Scientist: The starting design is a nanobody against the BRCT domain of DNA ligase from Mycoplasma pneumoniae.

The target sequence is: DTASIYFQKSFVITGSFPISRDTIKNLLVNKYDCRFTNNVTSKVDFVLAGIKATPRKLEQAKALNIPIINE

The starting binder is: EVQLVESGGGLVQPGRSLTLSCAASGFSVSNRNMGWYRQAPGKQRELVAAILLGALYYADSVKGRFTISRDNAKNSIYLQMNSLRPEDTALYYCAAIALTYGGTDYWGQGTQVTVSS

The two are predicted to dock like this:
């Protein structure tokens, strides 16, 4: 969906979710043509945080003002 | 006072269709992760369809037969269930899905779907 705020954006995913992380990645890649990386850097647009998300990644996102998606 | 109210369940023959509805109040469905779970007697509750960050998820057992949709004007979600099978018999719950432990899932009371010849 090219109109979405997620279109062609970069994500880091951390923690546990109701479905597997690979399934979530595939859904979002197919929908938004987005990409996933392992490290939180200034080039990351969103952090998708589940249960027991890595505290270091959450702190890095906050320090860089990267939105954490947890709704 | 968040509420999710399901409707549309019933007794149907195999091969037939049903549409489940879920009306939400106390929040807007438009930007929420929403889904349908089901629980059959003696089985664990399973997520069968969901809208997650706007993307559509379906469990393998229902792909091609079930369709989840959202109507923002009516603050509702739906589950269109086609080609129903006896193994689809379950109590179906509408849910607002929190992706994190710090978020709160909200659940409806459920609507019974029974598929029997």
């Amino acid at each position: 969906d090219t109109a979405s705020i997620y279109f062609q954006k970069s994500f880091v995913i951390t923690g546990s979710f109701p479905i597997s992380r690979d399934t979530i990645k595939n859904l979002l890649v197919n929908k938004y043509d987005c990409r996933f990386t392992n490290n939180v850097t200034s080039k990351v647009d969103f952090v998708l945080a589940g249960i027991k998300a890595t505290p270091r990644k959450l702190e890095q996102a906050k320090a860089l003002n990267i939105p954490i998606i947890n709704e | 006072e968040v509420q999710l109210v399901e409707s549309g369940g019933g007794l149907v023959q195999p091969g037939r269709s049903l549409t489940l509805s879920c009306a939400a109040s106390g929040f807007s469905v438009s930007n929420r992760n929403m889904g349908w779970y089901r629980q059959a007697p003696g089985k664990q509750r399973e997520l069968v369809a969901a809208i997650l960050l706007g993307a559509l998820y379906y469990a393998d057992s229902v792909k091609g037969r079930f369709t989840i949709s959202r109507d923002n004007a009516k603050n509702s979600i739906y589950l269109q269930m086609n080609s129903l099978r006896p193994e689809d018999t379950a109590l179906y719950y509408c849910a607002a899905i929190a992706l994190t432990y710090g978020g709160t899932d909200y659940w409806g009371q459920g609507t019974q779907v029974t598929v029997s010849s």

How does it sit?

Colleague: Every structure and outcome here is a prediction, not an experimental result. Numbering runs sequentially along each chain, without an antibody scheme, and swaps always refer to the binder.

Its CDR2 loop covers a largely hydrophobic patch. Leu52 rests on target Ile19, Ala55 on target Leu27 and Lys31, and Tyr57 on target Ile19, Thr23 and Leu27. Binder Leu53 nestles against target Leu28, Leu48 and Ile69, its backbone hydrogen-bonding to target Tyr32. In CDR3, Leu99, Thr100 and Tyr101 meet target Phe17, Asn70 and Ile51, respectively. In CDR1, Asn33 hydrogen-bonds to the backbone of target Glu71.

Scientist: Call the best design so far the parent. Were the binder to carry N33D and L56F, how would it fare?

Colleague: Likely worse than the parent. Binder Asp33 loses the hydrogen bond to target Glu71, perhaps because the two acids repel. Binder position 56 only grazes target Leu27 either way, though the swaps' effects can't be separated.

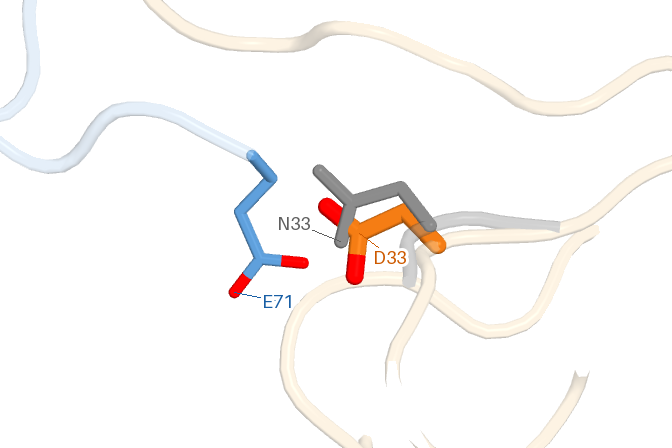
N33D beside target Glu71, with the old side chain gray, the new one orange and target residues blue. Here and below, any dashes link polar atoms that lie close in one sampled model; the text counts only contacts that most of the models share.

Scientist: Would Y101R make the binder better?

Colleague: Probably, yes, and this design becomes the parent. Binder Tyr101 lies against target Ile51, whereas arginine hydrogen-bonds to the backbone of target Glu71. A positive charge plausibly suits this acidic spot, even though binder Asn33 loses its bond to that backbone and binder Leu53 leaves target Ile69.

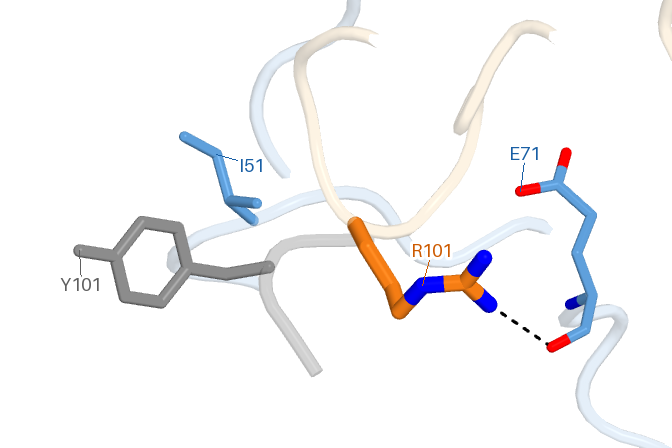
Y101R with target Ile51 and Glu71.

Scientist: What are A98L and R101Y likely to do to binding?

Colleague: Likely diminish it. Binder Leu98 loses alanine's faint touch on target Pro18 and Glu71. Binder Tyr101 gives up the Glu71 bond for a backbone bond with target Ala49 and packing against target Lys52, Ala53 and Leu58. Other contacts form too, but apparently don't make up for removing arginine, enlarging position 98, or both.

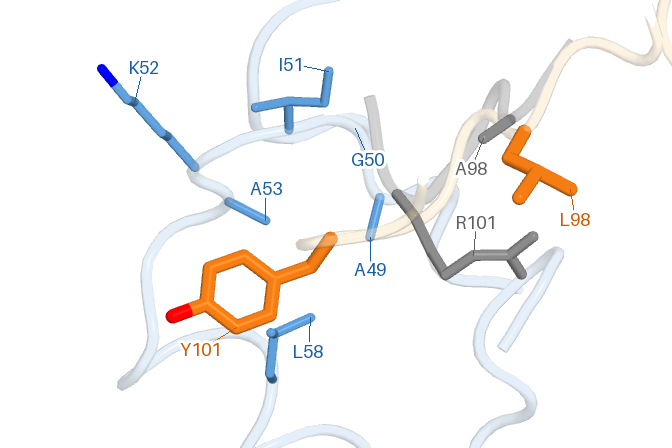
R101Y and A98L, with the old binder laid onto the new pose, near target Ala49, Lys52, Ala53 and Leu58.

Scientist: Can you tell me whether L56M makes this a weaker binder?

Colleague: Not weaker; it's predicted to be stronger, in fact, so Met56 carries forward. Like leucine, it only brushes target Leu27, so its own contacts don't explain the gain. Binder Arg101 acquires a salt bridge with target Glu71, possibly an indirect effect.

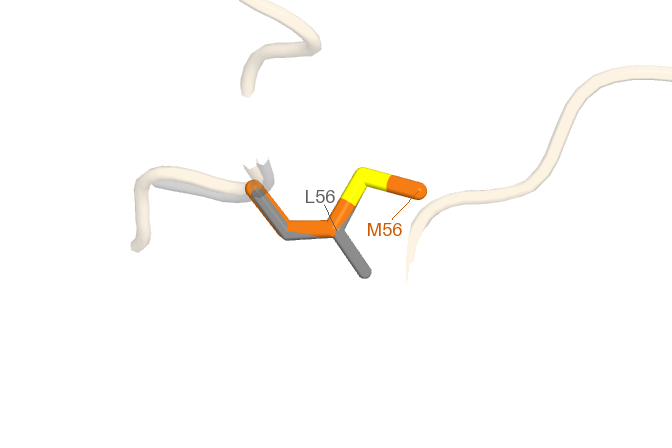
L56M, with no target residue close enough to draw.

Scientist: How would a design with L53I and A55W fare against the parent?

Colleague: Likely far worse, with no reliable placement on the target. In the parent, Leu53 fits against target Leu28 and Leu48, and Ala55 against the helix bearing target Leu27 and Lys31. Isoleucine branches nearer the backbone and tryptophan is much larger than alanine, so either could spoil a close fit.

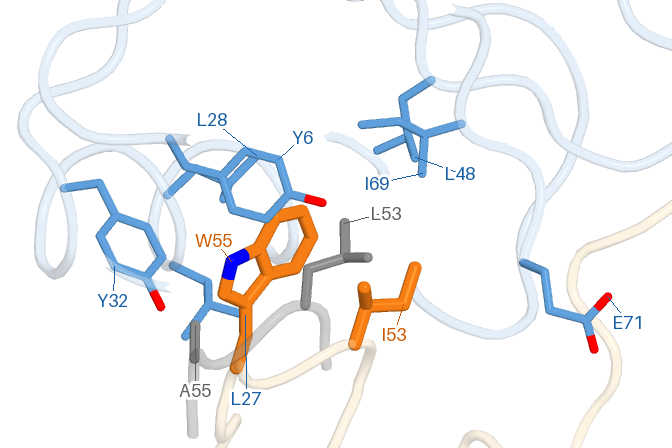
A55W and L53I among target Tyr6, Leu27, Leu28, Tyr32, Leu48 and Ile69.

Scientist: Would N33D with L99G improve the binder?

Colleague: Probably not; it looks far worse. Binder residue 33 shifts its hydrogen bond from target Glu71 to Asn70. Binder Gly99 makes a backbone bond with target Ile51, but has no side chain to replace leucine's packing on target Phe17 and Pro18. Both the lost packing and the added negative charge may hurt.

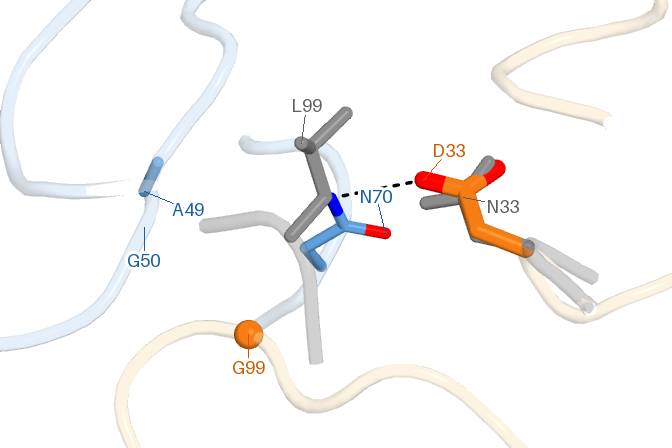
L99G and N33D, with the old binder laid onto the new pose, near target Ala49, Gly50 and Asn70.

Scientist: What should G54R and I97K do to binding?

Colleague: Likely diminish it greatly, leaving no trustworthy pose. The parent's Gly54 skims target Lys31 and Tyr32, and its Ile97 skims target Pro18 and Glu71. Arginine might crowd CDR2 or repel that lysine, while a charge at 97 might unsettle the base of CDR3.

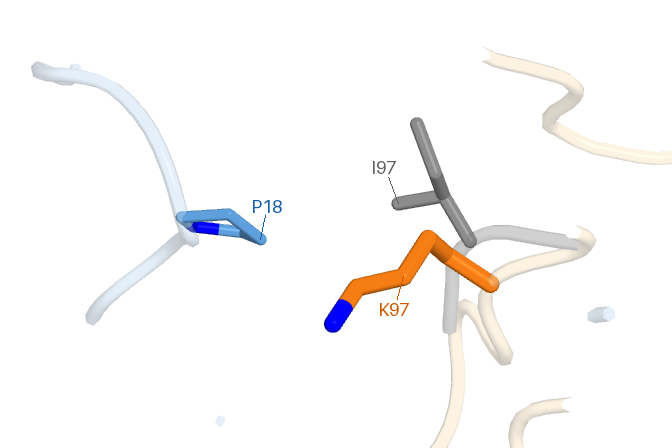
I97K near target Pro18, with the variant laid onto the parent's pose.

Scientist: I wonder whether M56P with R101Y weakens the binder.

Colleague: Yes, it's predicted to be much weaker. Binder Tyr101 bonds to the backbone of target Gly50 and lies against target Ile51, Ala53 and Leu58, but arginine's salt bridge to target Glu71 disappears, as does binder Thr100's backbone bond there. Binder Pro56 still grazes target Leu27, though its rigid ring could strain CDR2.

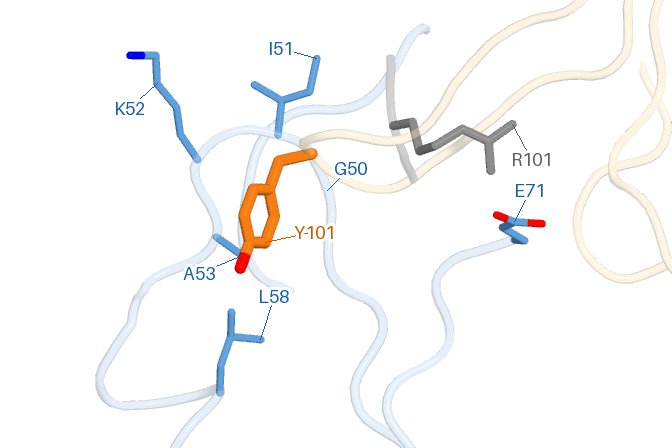
R101Y with target Gly50, Ile51, Ala53, Leu58 and Glu71.

Scientist: Were the binder to carry T100K and T104P, how would it compare?

Colleague: Likely better than the parent, and both swaps are kept. Binder Thr100 touches target Ala49, Asn70 and Glu71, hydrogen-bonding to the last. Lysine instead forms a salt bridge with Glu71 and pairs backbones with Asn70 while resting against it. Binder Leu53 also gains target Tyr6 and Ile69, although binder Leu99 loses target Pro18. Position 104 makes no lasting contact either way, so the charge pairing is the more visible explanation, but proline may contribute.

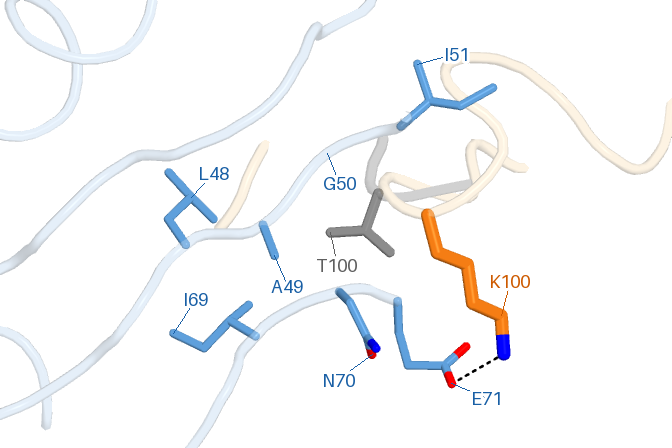
T100K with target Ala49, Ile69, Asn70 and Glu71.

Scientist: Would M56I and R101K make it better?

Colleague: Probably not; it looks about unchanged, and the parent stays. Binder position 56 remains at the fringe of target Leu27. With binder Lys100 now engaging target Glu71, binder Arg101 only brushes target Ile51, and lysine does likewise with the same charge.

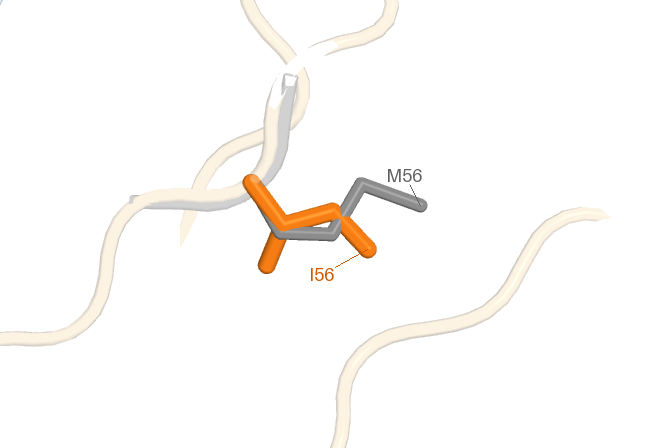
M56I, with no target residue near enough to show.

Scientist: What are Y57D and K100L likely to do?

Colleague: Likely diminish binding sharply; no convincing complex emerges. Aspartate puts a charge where the binder's tyrosine ring covers target Ile19, Thr23 and Leu27, and leucine cannot form lysine's salt bridge with target Glu71. Both loops lose matching chemistry, so either swap could be responsible.

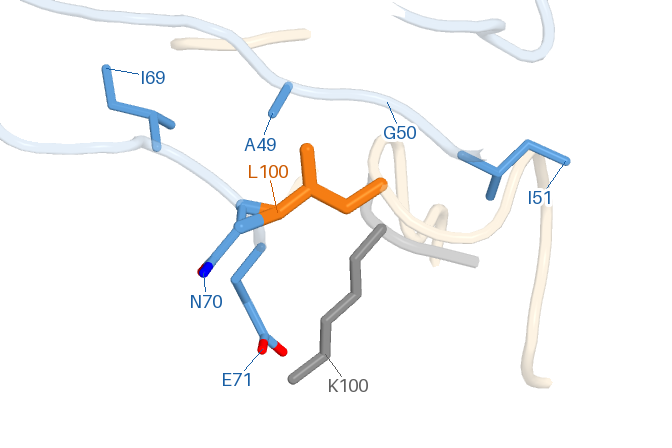
K100L with target Ala49, Ile69, Asn70 and Glu71.

Scientist: Does G102Q make this a weaker binder?

Colleague: Yes, weaker in the prediction. Binder Gly102 lightly touches target Ser16, Pro18 and Ile51. Glutamine packs against Ile51, and binder Leu99 gains target Leu48, but binder Asp105 ends up near the likewise negative target Glu71. Glycine may allow a loop shape that avoids this repulsion.

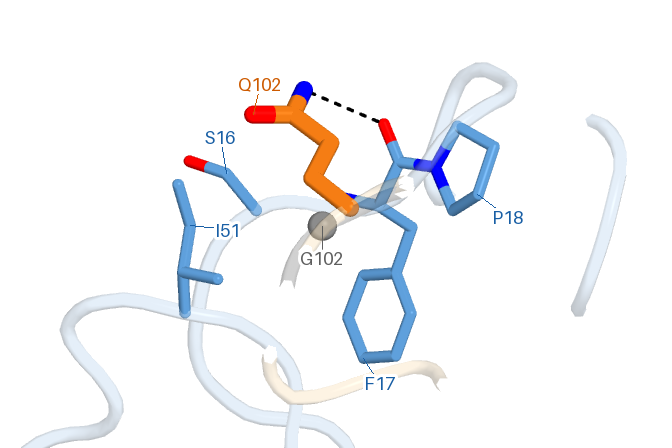
G102Q with target Ser16, Phe17, Pro18 and Ile51.

Scientist: How would L99N fare relative to the parent?

Colleague: Likely far worse. Binder Asn99 keeps leucine's contacts with target Phe17, Asn70 and Glu71, and the backbone bond with target Ile51, so the partners alone don't explain it. The two side chains are similar in size, which points to polarity: an amide beside a phenyl ring probably sheds water without adequate compensation.

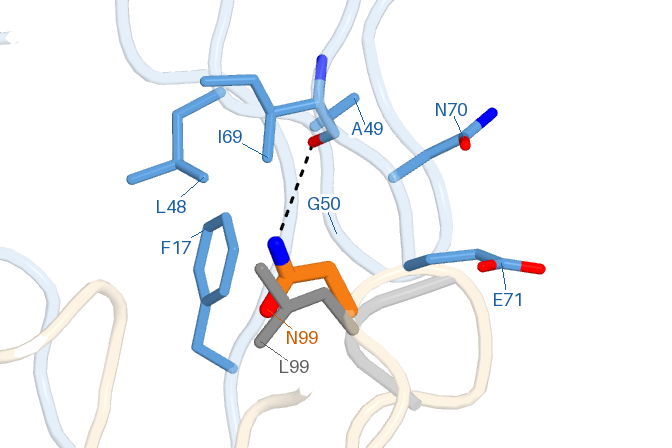
L99N with target Phe17, Leu48, Asn70 and Glu71.

Scientist: Would G54W with K100Y be an improvement?

Colleague: Probably not; it looks much worse, and its position on the target is uncertain. Tryptophan adds bulk where binder Gly54 skirts target Lys31 and Tyr32, while tyrosine removes the charge facing target Glu71. Crowding and lost attraction are both plausible.

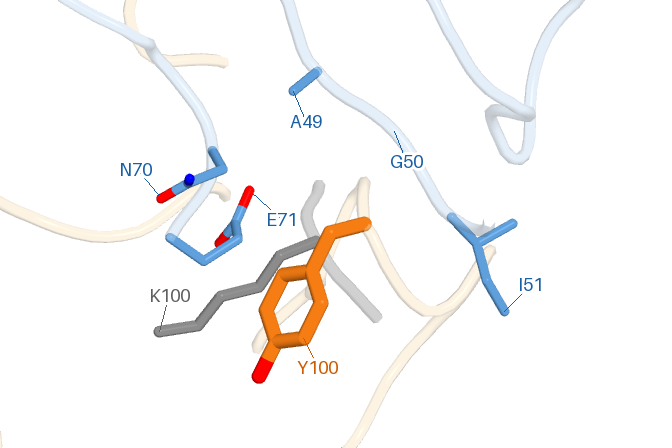
K100Y with target Ile51, Asn70 and Glu71.

Scientist: What's K100T alone likely to do to binding?

Colleague: Likely diminish it. Threonine still touches target Asn70 and hydrogen-bonds to its backbone, but the salt bridge to target Glu71 goes. Binder Leu99 gains target Pro18 while losing its backbone bond with target Ile51. Since binder Pro104 stays, this suggests that lysine matters in its own right.

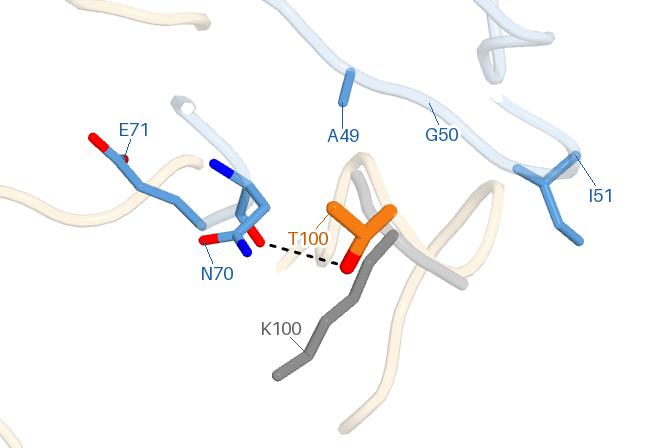
K100T with target Ile51, Asn70 and Glu71.

Scientist: Might K100S with P104D weaken the binder?

Colleague: Yes, it's expected to be far weaker. Binder Ser100 hydrogen-bonds to target Asn70 and rests against it, but cannot form a salt bridge with target Glu71. Binder Asp104, like proline, has no steady partner. Together the swaps make CDR3 more negative and perhaps more flexible, and either effect could be costly.

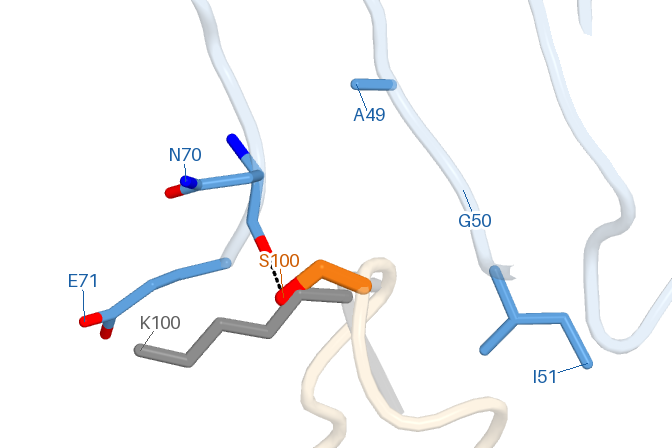
K100S with target Ile51, Asn70 and Glu71.

Scientist: Were the binder to carry L99V, how would it do?

Colleague: Likely worse than the parent. Valine still meets target Phe17, Asn70 and Glu71, but its backbone bond moves from target Ile51 to Glu71. It probably fills the space less well than the longer leucine, while staying hydrophobic may explain why it costs less than asparagine.

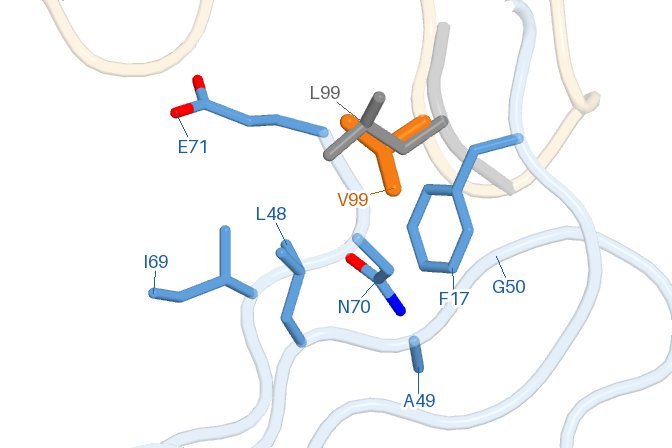
L99V with target Phe17, Leu48, Asn70 and Glu71.

Scientist: Would R32Y make the binder better?

Colleague: Probably not; it looks worse. Binder Arg32 only just reaches target Glu71, and tyrosine holds no persistent contact. Opposite charges attract without close packing, so arginine may help from the edge of the interface.

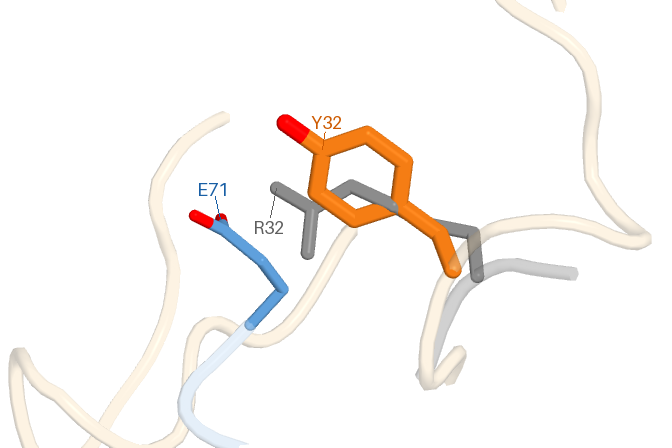
R32Y with target Glu71.

Scientist: What's K100R likely to do to binding?

Colleague: Likely little or nothing, so the parent stays. Arginine keeps the packing and backbone bond with target Asn70. The salt bridge is absent, while binder Leu99 gains a backbone bond with target Glu71. That bond may compensate, or nearby positive charge may matter more than one particular bridge.

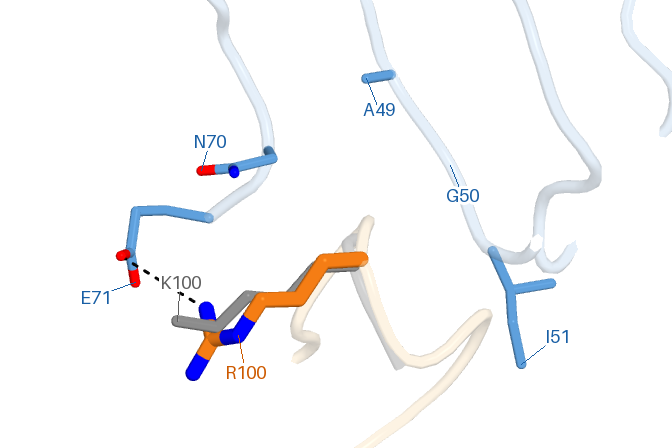
K100R with target Ile51, Asn70 and Glu71.

Scientist: Which design ranks best overall?

Colleague: The one carrying L56M, T100K, Y101R and T104P. It's predicted to be far better than the start, with a confidently modelled interface.

Its sequence is: EVQLVESGGGLVQPGRSLTLSCAASGFSVSNRNMGWYRQAPGKQRELVAAILLGAMYYADSVKGRFTISRDNAKNSIYLQMNSLRPEDTALYYCAAIALKRGGPDYWGQGTQVTVSS

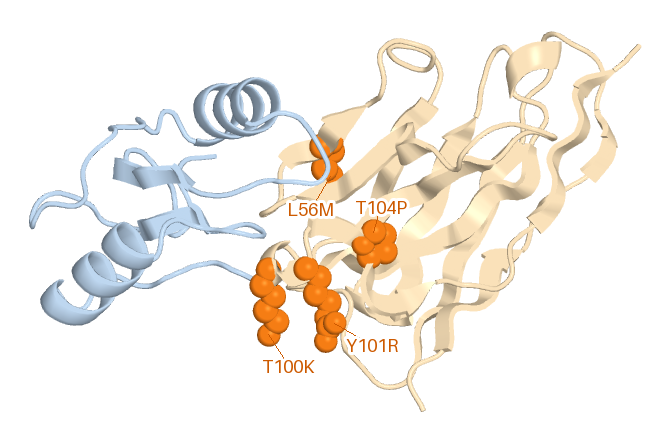
The whole final complex, with the target pale blue, the binder pale orange and side chains that differ from the start as orange spheres.

Scientist: So what does this target want from a binder?

Colleague: The predictions favor a hydrophobic CDR2, with Leu52, Leu53, Ala55 and Tyr57 covering the patch around target Ile19, Leu27, Leu28 and Leu48. Designs with bulk at binder position 54 or 55, or an acid at 57, lose a dependable pose, though each also carries another swap. Position 56 lies at the margin, where methionine ranks above leucine and isoleucine appears tolerated.

In CDR3, they favor leucine at 99 against target Phe17, lysine or arginine at 100 beside target Asn70 and Glu71, a positive side chain at 101, and glycine over glutamine at 102. In CDR1, they favor keeping Arg32 and probably Asn33. They weigh against a shorter or polar residue at binder position 99, and against removing positive charge or bringing acids near target Glu71.